Client: The target is a VapC family toxin of a type II toxin-antitoxin system, from a candidate division NC10 bacterium, and the binder is a nanobody.

Target: MSVGEYVTDTQALLRYSGLSAGRLSPPARRIFRRCEEGRDNIIVPTIVAWETGLLAEDGAITLRPSFAQWWDTLASIPNYNIHPLDIEVVKAAYGLTILTDPSDRLIVATALALDLPLITADSRITDSGLVRVVW

Starting binder: QVQLQESGGGLVQSGGSLRLSCAASRNDFNFAEMGWYRQAPGNQRELVASIEFFGLKFYVDSVKGRFTISRDIAENTVYLQMNSLNPEDTAVYYCKGVQRPYGKEYDYWGKGTQVTVSS

Predicted starting complex, target first:
């Protein structure tokens, strides 16, 4: 079987890891499960890490034992890949003005730059038609 | 809602081994952290070992090298392998799951399983 590759948004990751209320859809949960089994890869945009930092500063989530340690642990897992905010992502983000949230724009741009589907429950992203969505 | 059920306790001779399991009643609901606690008669409940969702483990000093925590995310189950048991390990062992939505912490406890180590 081929290895699936998927970009995650912030809420999907937080729901999967027990840091946000709400549940993953069955397709999204299957992708994360396959990743834990070594069969799929999850691409985490660096802007997702930035967004979790802002949420932690606001008290909306808690990353234990620390923000840095939590992310170091995730980054050490072979099937999780943190994708940098590089010029190719910025070029893909340019002109995505229908997405008014800067983080959503950069998440979608990461998926576009990599030509990969995005795991998201966000109806604005889905309805935009900008990127292939799994939910 | 979600319930935690421990199993694998029992009576064992000093030097023996036991493997505890704790299964959640649902697998569409994940914990940010799971752990094992124990309580001997007359004592407060104390942490034994914990595992963060992505695998970072913690052990209290008294069990390091003897106990191993692990989890199966797909089955929403946490395990405690207990080797080289001694009578001081005798206690009721409790499974704990932790969820941290919106900066709050919600603890879910199992009902406990007795571990008795005879000399």
């Amino acid at each position: 079987m081929s290895v699936g590759e998927y970009v995650t948004d912030t809420q999907a990751l937080l729901r999967y890891s027990g840091l946000s209320a709400g549940r993953l859809s069955p397709p999204a949960r299957r992708i994360f499960r396959r990743c834990e089994e070594g069969r799929d890869n999850i691409i985490v945009p660096t802007i997702v890490a930035w967004e979790t930092g802002l949420l932690a500063e606001d008290g909306a989530i808690t990353l234990r034992p620390s923000f840095a340690q939590w992310w170091d642990t995730l980054a050490s897992i072979p099937n999780y890949n943190i994708h940098p905010l590089d010029i190719e992502v910025v070029k893909a983000a340019y002109g995505l003005t229908i997405l008014t949230d800067p983080s959503d724009r950069l998440i979608v741009a990461t998926a576009l730059a990599l030509d990969l589907p995005l795991i998201t429950a966000d109806s604005r992203i889905t309805d935009s038609g900008l990127v292939r969505v799994v939910w | 809602q979600v319930q935690l059920q421990e199993s694998g306790g029992g009576l064992v001779q000093s030097g023996g081994s036991l493997r505890l399991s704790c299964a959640a009643s649902r697998n569409d609901f994940n914990f940010a952290e799971m752990g094992w606690y124990r309580q001997a008669p007359g004592n407060q409940r104390e942490l034994v070992a914990s595992i963060e969702f992505f695998g970072l483990k913690f052990y209290v000093d008294s069990v390091k090298g003897r106990f191993t925590i692990s989890r199966d995310i797909a089955e929403n189950t946490v395990y405690l392998q207990m080797n080289s048991l001694n009578p001081e390990d005798t206690a009721v062992y409790y499974c704990k799951g932790v969820q941290r939505p919106y900066g709050k912490e919600y603890d879910y406890w199992g009902k406990g399983t007795q571990v008795t180590v005879s000399s």

How does it sit?

Consultant: Every structure and binding effect here is a computed prediction, not a measurement. Numbering runs sequentially along each chain, with no antibody scheme. CDR1 lies by target Tyr16, Arg23 and Arg29. In CDR2, Phe53 rests on target Tyr16 and Ser17, and Phe54 on a hydrophobic patch around target Trp70. CDR3 follows the target loops around Gly18 and Ala60.

Client: The first round pairs p.Asn30Tyr with p.Tyr102Ser. Asn30 hydrogen-bonds to the backbone of target Tyr16, while Tyr102 rests on target Ala21 and makes a backbone hydrogen bond with target Ala60. Better, worse or a tie?

Consultant: Better, as predicted, so this becomes the running best. Tyr30 lies against target Tyr16 and Arg29, while Ser102 only grazes the surface. The added ring plausibly helps, but the pair doesn't separate the two effects.

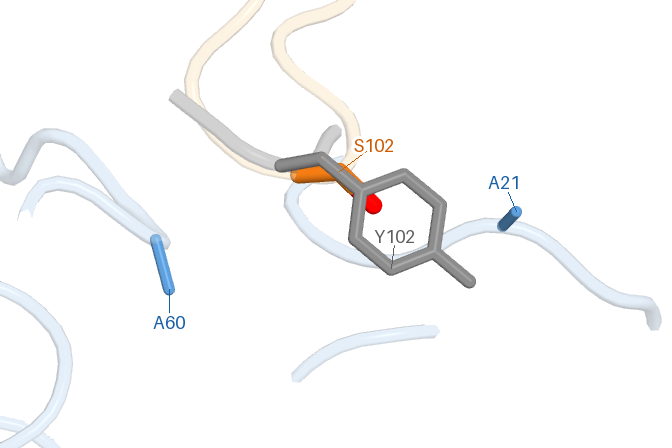
Position 102 in p.Tyr102Ser near target Ala21 and Ala60, with the old side chain gray, the new one orange and target residues blue. In every panel, a dashed line is a polar contact in that particular model; some don't hold up in repeat predictions, and the text doesn't count them.

Client: Gln99 sits against target Gly18. Does p.Gln99Arg leave binding intact?

Consultant: Yes, predicted binding is essentially untouched, and Gln99 stays. The arginine just brushes target Gly18, Ser20 and Ala21, which offer its charge no acidic partner.

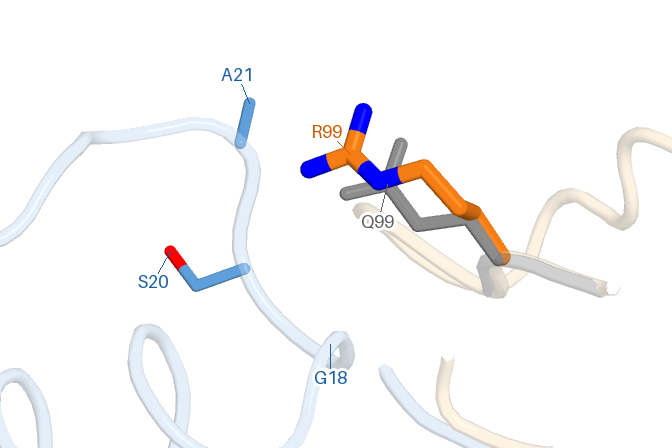
The p.Gln99Arg mutation beside target Gly18, Ser20 and Ala21.

Client: Say we introduce p.Asn27Asp, p.Arg100Thr and p.Pro101Arg. Asn27 skims target Arg29 and Arg33. Arg100 has a backbone hydrogen bond to target Gly18 and lies against target Arg64, and Pro101 covers target Ser20 and Ala21. Gain, loss or no real change?

Consultant: A predicted gain, and all three carry forward. Asp27 forms salt bridges with target Arg29 and Arg33. Thr100 keeps the backbone bond and meets target Leu19, without placing a positive charge beside target Arg64. Arg101 rests on target Ala21. Elsewhere, binder Ala32 reaches target Leu19, and binder Glu52 packs against and hydrogen-bonds to target Trp70. Better charge matching is a likely reason, though no single mutation can claim the credit.

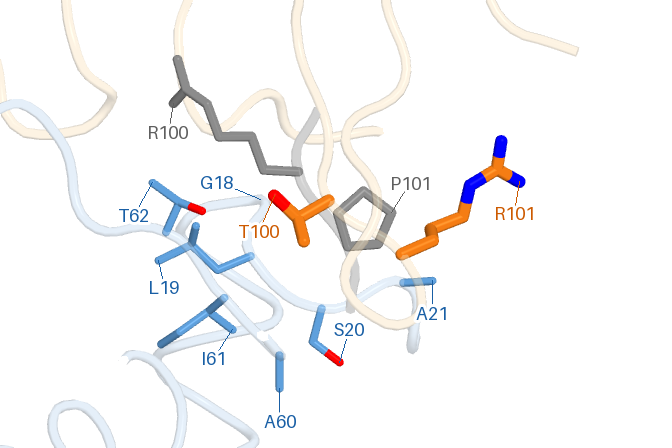
The p.Arg100Thr and p.Pro101Arg mutations among target Gly18 to Ala21 and Ala60 to Thr62.

Client: Phe53 lies across target Tyr16 and Ser17. How would you tag p.Phe53Ala?

Consultant: Far worse in the prediction, so Phe53 stays. Alanine reaches only target Ser17, and neighboring binder Glu52 loses its hold on target Trp70. The ring probably both covers target Tyr16 and steadies CDR2.

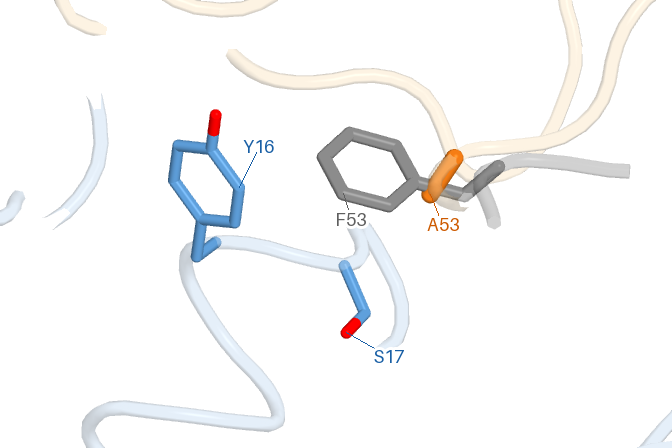
The p.Phe53Ala mutation next to target Tyr16 and Ser17.

Client: Asp27 pairs with target Arg29 and Arg33, and Phe31 lightly touches target Ser17 and Gly18. Does binding survive p.Asp27Glu with p.Phe31Met?

Consultant: No, predicted binding is badly impaired, and both are dropped. Glu27 keeps the charge but loses the salt bridges, while Met31 makes the same faint contacts as before. The longer acid may fit poorly, or the missing ring may alter the loop.

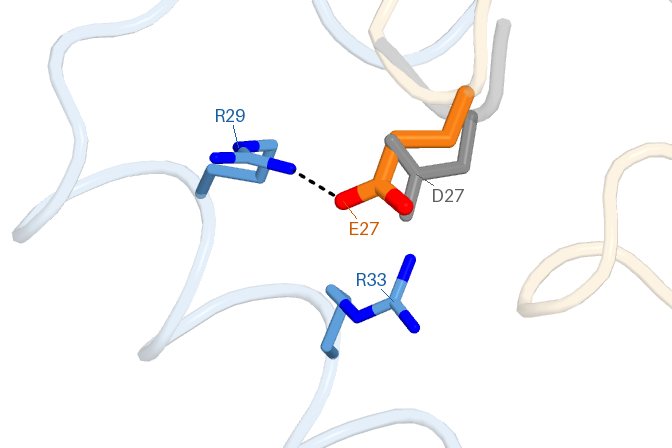
The p.Asp27Glu mutation facing target Arg29 and Arg33.

Client: Suppose we make p.Asp27Tyr, p.Asp28Gly and p.Thr100Lys. Besides Asp27's salt bridges, Asp28 pairs with target Arg23 and touches target Arg29, and Thr100 holds target Gly18 and Leu19. Gain or loss?

Consultant: A large predicted loss, so the running best stands. The model finds no reliable placement, leaving no new contacts to read. Removing two acids and adding a lysine probably suits this arginine-rich surface poorly.

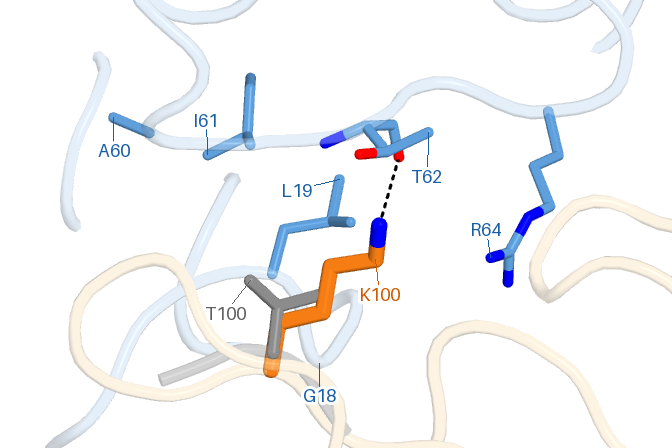
Position 100 in p.Thr100Lys, with target Gly18, Leu19, Ala60 to Thr62 and Arg64.

Client: Next come p.Glu52Asp and p.Arg101Pro. Glu52 hydrogen-bonds to target Trp70, and Arg101 touches target Ala21. Better, worse or level?

Consultant: Predicted to be much worse, with no dependable binding arrangement, and neither is kept. The starting design accommodates Pro101, so suspicion falls on the shorter acid, which may not reach target Trp70. That remains an inference.

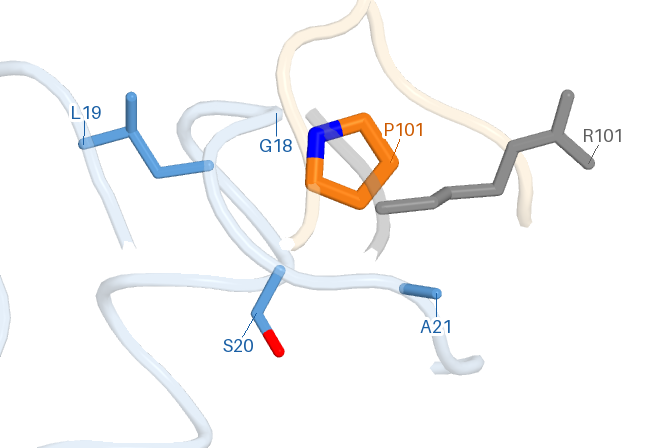
Position 101 in p.Arg101Pro, alongside target Gly18 to Ala21.

Client: Ser102 has no lasting contact with the target. Is binding preserved with p.Ser102Tyr?

Consultant: Yes, the prediction is about level, and Ser102 remains. Tyrosine regains target Ala21 without evident benefit. This hints that Tyr30 drove the first round's gain, although the background has since changed.

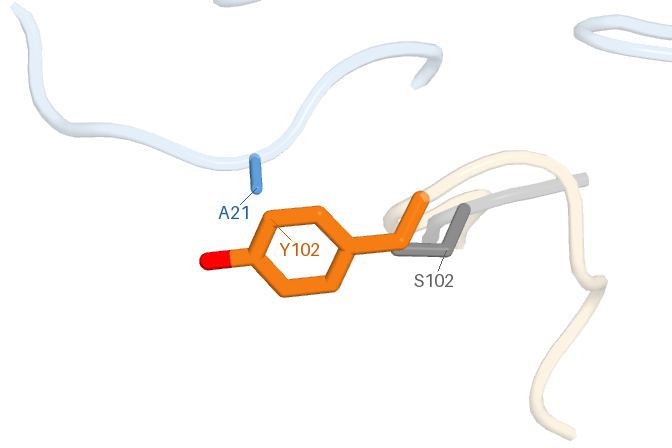
The p.Ser102Tyr mutation near target Ala21.

Client: Say we engineer in p.Phe31Leu and p.Leu56Tyr. Phe31 grazes target Ser17 and Gly18, and Leu56 sits on target Pro65. What happens?

Consultant: A gain is predicted, and the pair joins the running best. Tyr56 spans target Pro65 and Gln69, Leu31 stays in faint contact, and binder Phe54 picks up target Tyr16. Aromatic rings pack well on proline, which may explain it, but the two effects are entangled here.

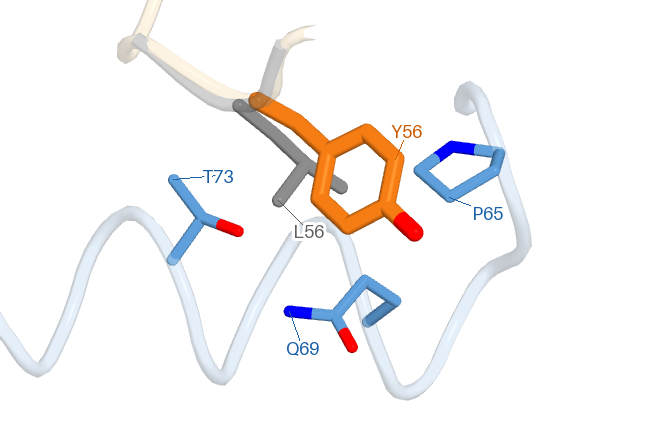
The p.Leu56Tyr mutation by target Pro65, Gln69 and Thr73.

Client: Binder Glu33 only just reaches target Arg64. What tag does p.Glu33Gln get?

Consultant: Far worse by prediction, and Glu33 is retained. The binder no longer settles into a trustworthy position. So slight a contact doesn't explain that, but glutamine is nearly the same shape, suggesting that the negative charge matters near target Arg64.

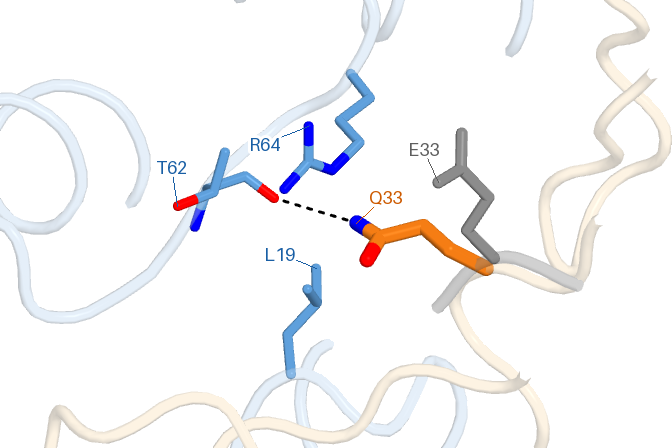
Position 33 in p.Glu33Gln, with target Leu19, Thr62 and Arg64.

Client: Tyr30 rests on target Tyr16, and Glu52 bonds to target Trp70. Do p.Tyr30Asn and p.Glu52Asp leave binding intact?

Consultant: No, they sharply weaken predicted binding and are discarded. Asn30 recovers its hydrogen bond to the backbone of target Tyr16, but Asp52 merely skims target Arg64, Trp70 and Thr73. A new salt bridge from binder Glu33 to target Arg64 doesn't compensate. Both Asp52 variants fare badly, consistent with a need for glutamate's reach, though neither isolates it.

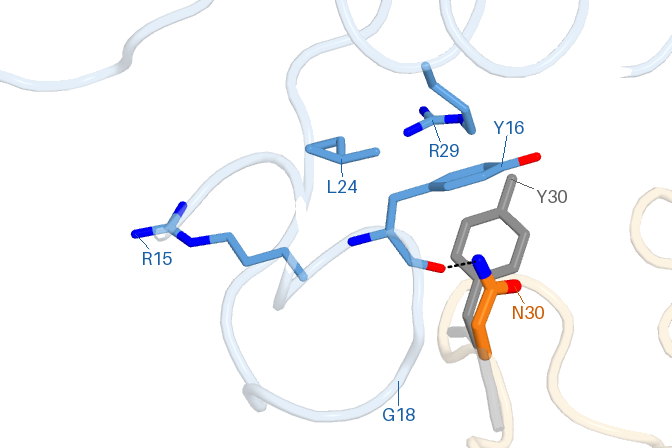
The p.Tyr30Asn mutation among target Arg15, Tyr16, Gly18, Leu24 and Arg29.

Client: Suppose we combine p.Tyr30Phe and p.Phe54Asn. Tyr30 is on target Tyr16, and Phe54 contacts target Tyr16, Ser17, Trp70, Leu74, Ile77 and Tyr80. Gain, loss or neither?

Consultant: A heavy predicted loss, so neither carries forward. Phe30 still covers target Tyr16 and also meets target Arg29. Asn54 hydrogen-bonds to the backbone of target Trp70 but gives up target Ile77 and Tyr80, and binder Glu52 loses target Trp70. A small polar group on that hydrophobic patch is the likelier cause.

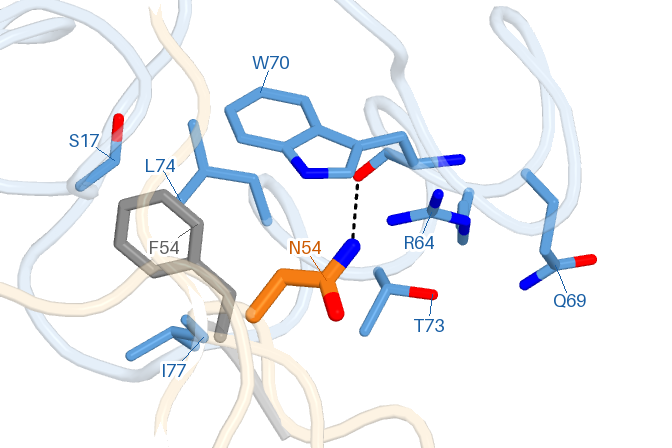
The p.Phe54Asn mutation with target Ser17, Arg64, Gln69, Trp70, Thr73, Leu74 and Ile77.

Client: Now take p.Asp27Asn, p.Tyr56Leu and p.Ser102Tyr. In the running best, Asp27 only brushes target Arg29 and Arg33, Tyr56 covers target Pro65 and Gln69, and Ser102 has no stable partner. Better, worse or a tie?

Consultant: Much worse in the model, and the running best holds. Asn27 makes a backbone hydrogen bond to target Arg33, Leu56 touches the same residues as the tyrosine, and Tyr102 finds no partner. The contacts explain little. Since p.Ser102Tyr alone was neutral, the lost charge at 27 or the lost ring at 56 is more suspect.

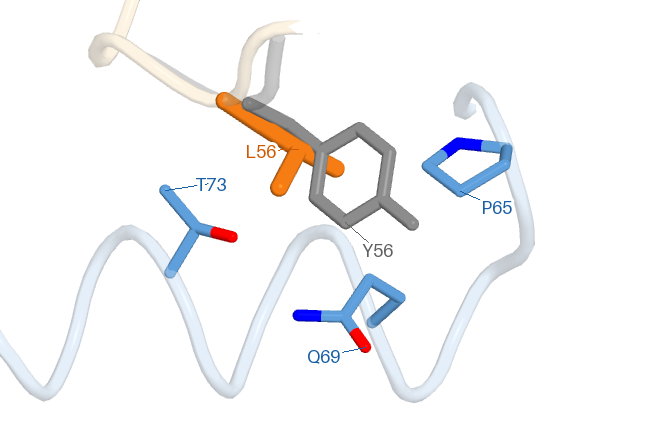
The p.Tyr56Leu mutation beside target Pro65, Gln69 and Thr73.

Client: Tyr30 lies on target Tyr16, and Ala32 on target Gly18 and Leu19. Does binding hold with p.Tyr30Arg and p.Ala32Ile?

Consultant: Yes, it is predicted to be roughly unchanged, and the pair isn't adopted. Arg30 packs against target Tyr16 and bonds to its backbone, while Ile32 keeps the alanine's partners. Binder Glu33 and Glu52 engage target Arg64, but binder Thr100 loses its bond to target Gly18 and binder Arg101 leaves target Ala21. These shifts may cancel out.

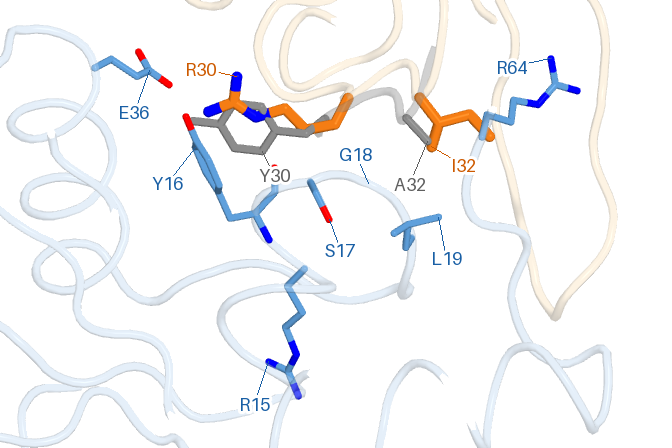
The p.Tyr30Arg and p.Ala32Ile mutations with target Arg15 to Leu19, Glu36 and Arg64.

Client: Say we make p.Leu31Phe, where Leu31 grazes target Ser17 and Gly18. Gain, loss or no real change?

Consultant: A predicted gain, and it is kept. Phe31 touches the target just as lightly, but binder Asp27 regains its salt bridge to target Arg33, while binder Phe54 leaves target Tyr16. The ring may work indirectly by shaping CDR1. This also suggests that Tyr56 supplied the gain when it arrived with Leu31.

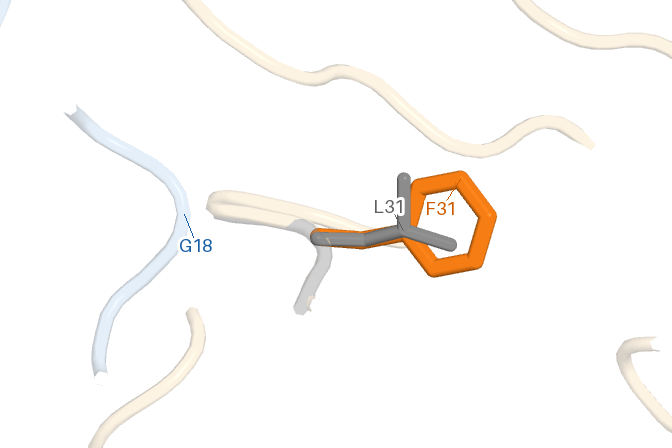
The p.Leu31Phe mutation near target Gly18.

Client: Which design is best overall?

Consultant: That last one, which is predicted to bind far better than the start and has a confidently modelled interface. It carries p.Asn27Asp, p.Asn30Tyr, p.Leu56Tyr, p.Arg100Thr, p.Pro101Arg and p.Tyr102Ser.

Final binder: QVQLQESGGGLVQSGGSLRLSCAASRDDFYFAEMGWYRQAPGNQRELVASIEFFGYKFYVDSVKGRFTISRDIAENTVYLQMNSLNPEDTAVYYCKGVQTRSGKEYDYWGKGTQVTVSS

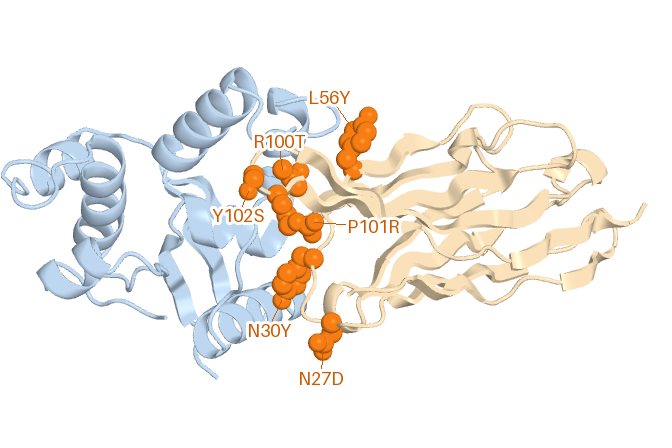
The final complex, with the target pale blue, the binder pale orange and side chains that differ from the start as orange spheres.

Client: So what does this target want from a binder?

Consultant: The predictions favor aromatic packing flanked by acids. In CDR2, that means Phe53 on target Tyr16, Phe54 on the hydrophobic patch around target Trp70, Tyr56 on target Pro65, and Glu52 long enough to reach target Trp70. In CDR1, they favor a large side chain at 30 against target Tyr16, phenylalanine at 31, Asp27 and Asp28 by the target's arginines, and Glu33 near target Arg64. In CDR3, Thr100 bonds to the backbone of target Gly18 and Glu105 pairs with target Arg64, while 99 and 102 tolerate the alternatives tried.

They disfavor shrinking the CDR2 rings, neutralizing or resizing the acids at 27, 33 and 52, and putting positive charge at 100. The evidence is firmest for Phe31, Glu33 and Phe53, where single mutations show the effect, while most of the rest is inferred from combinations.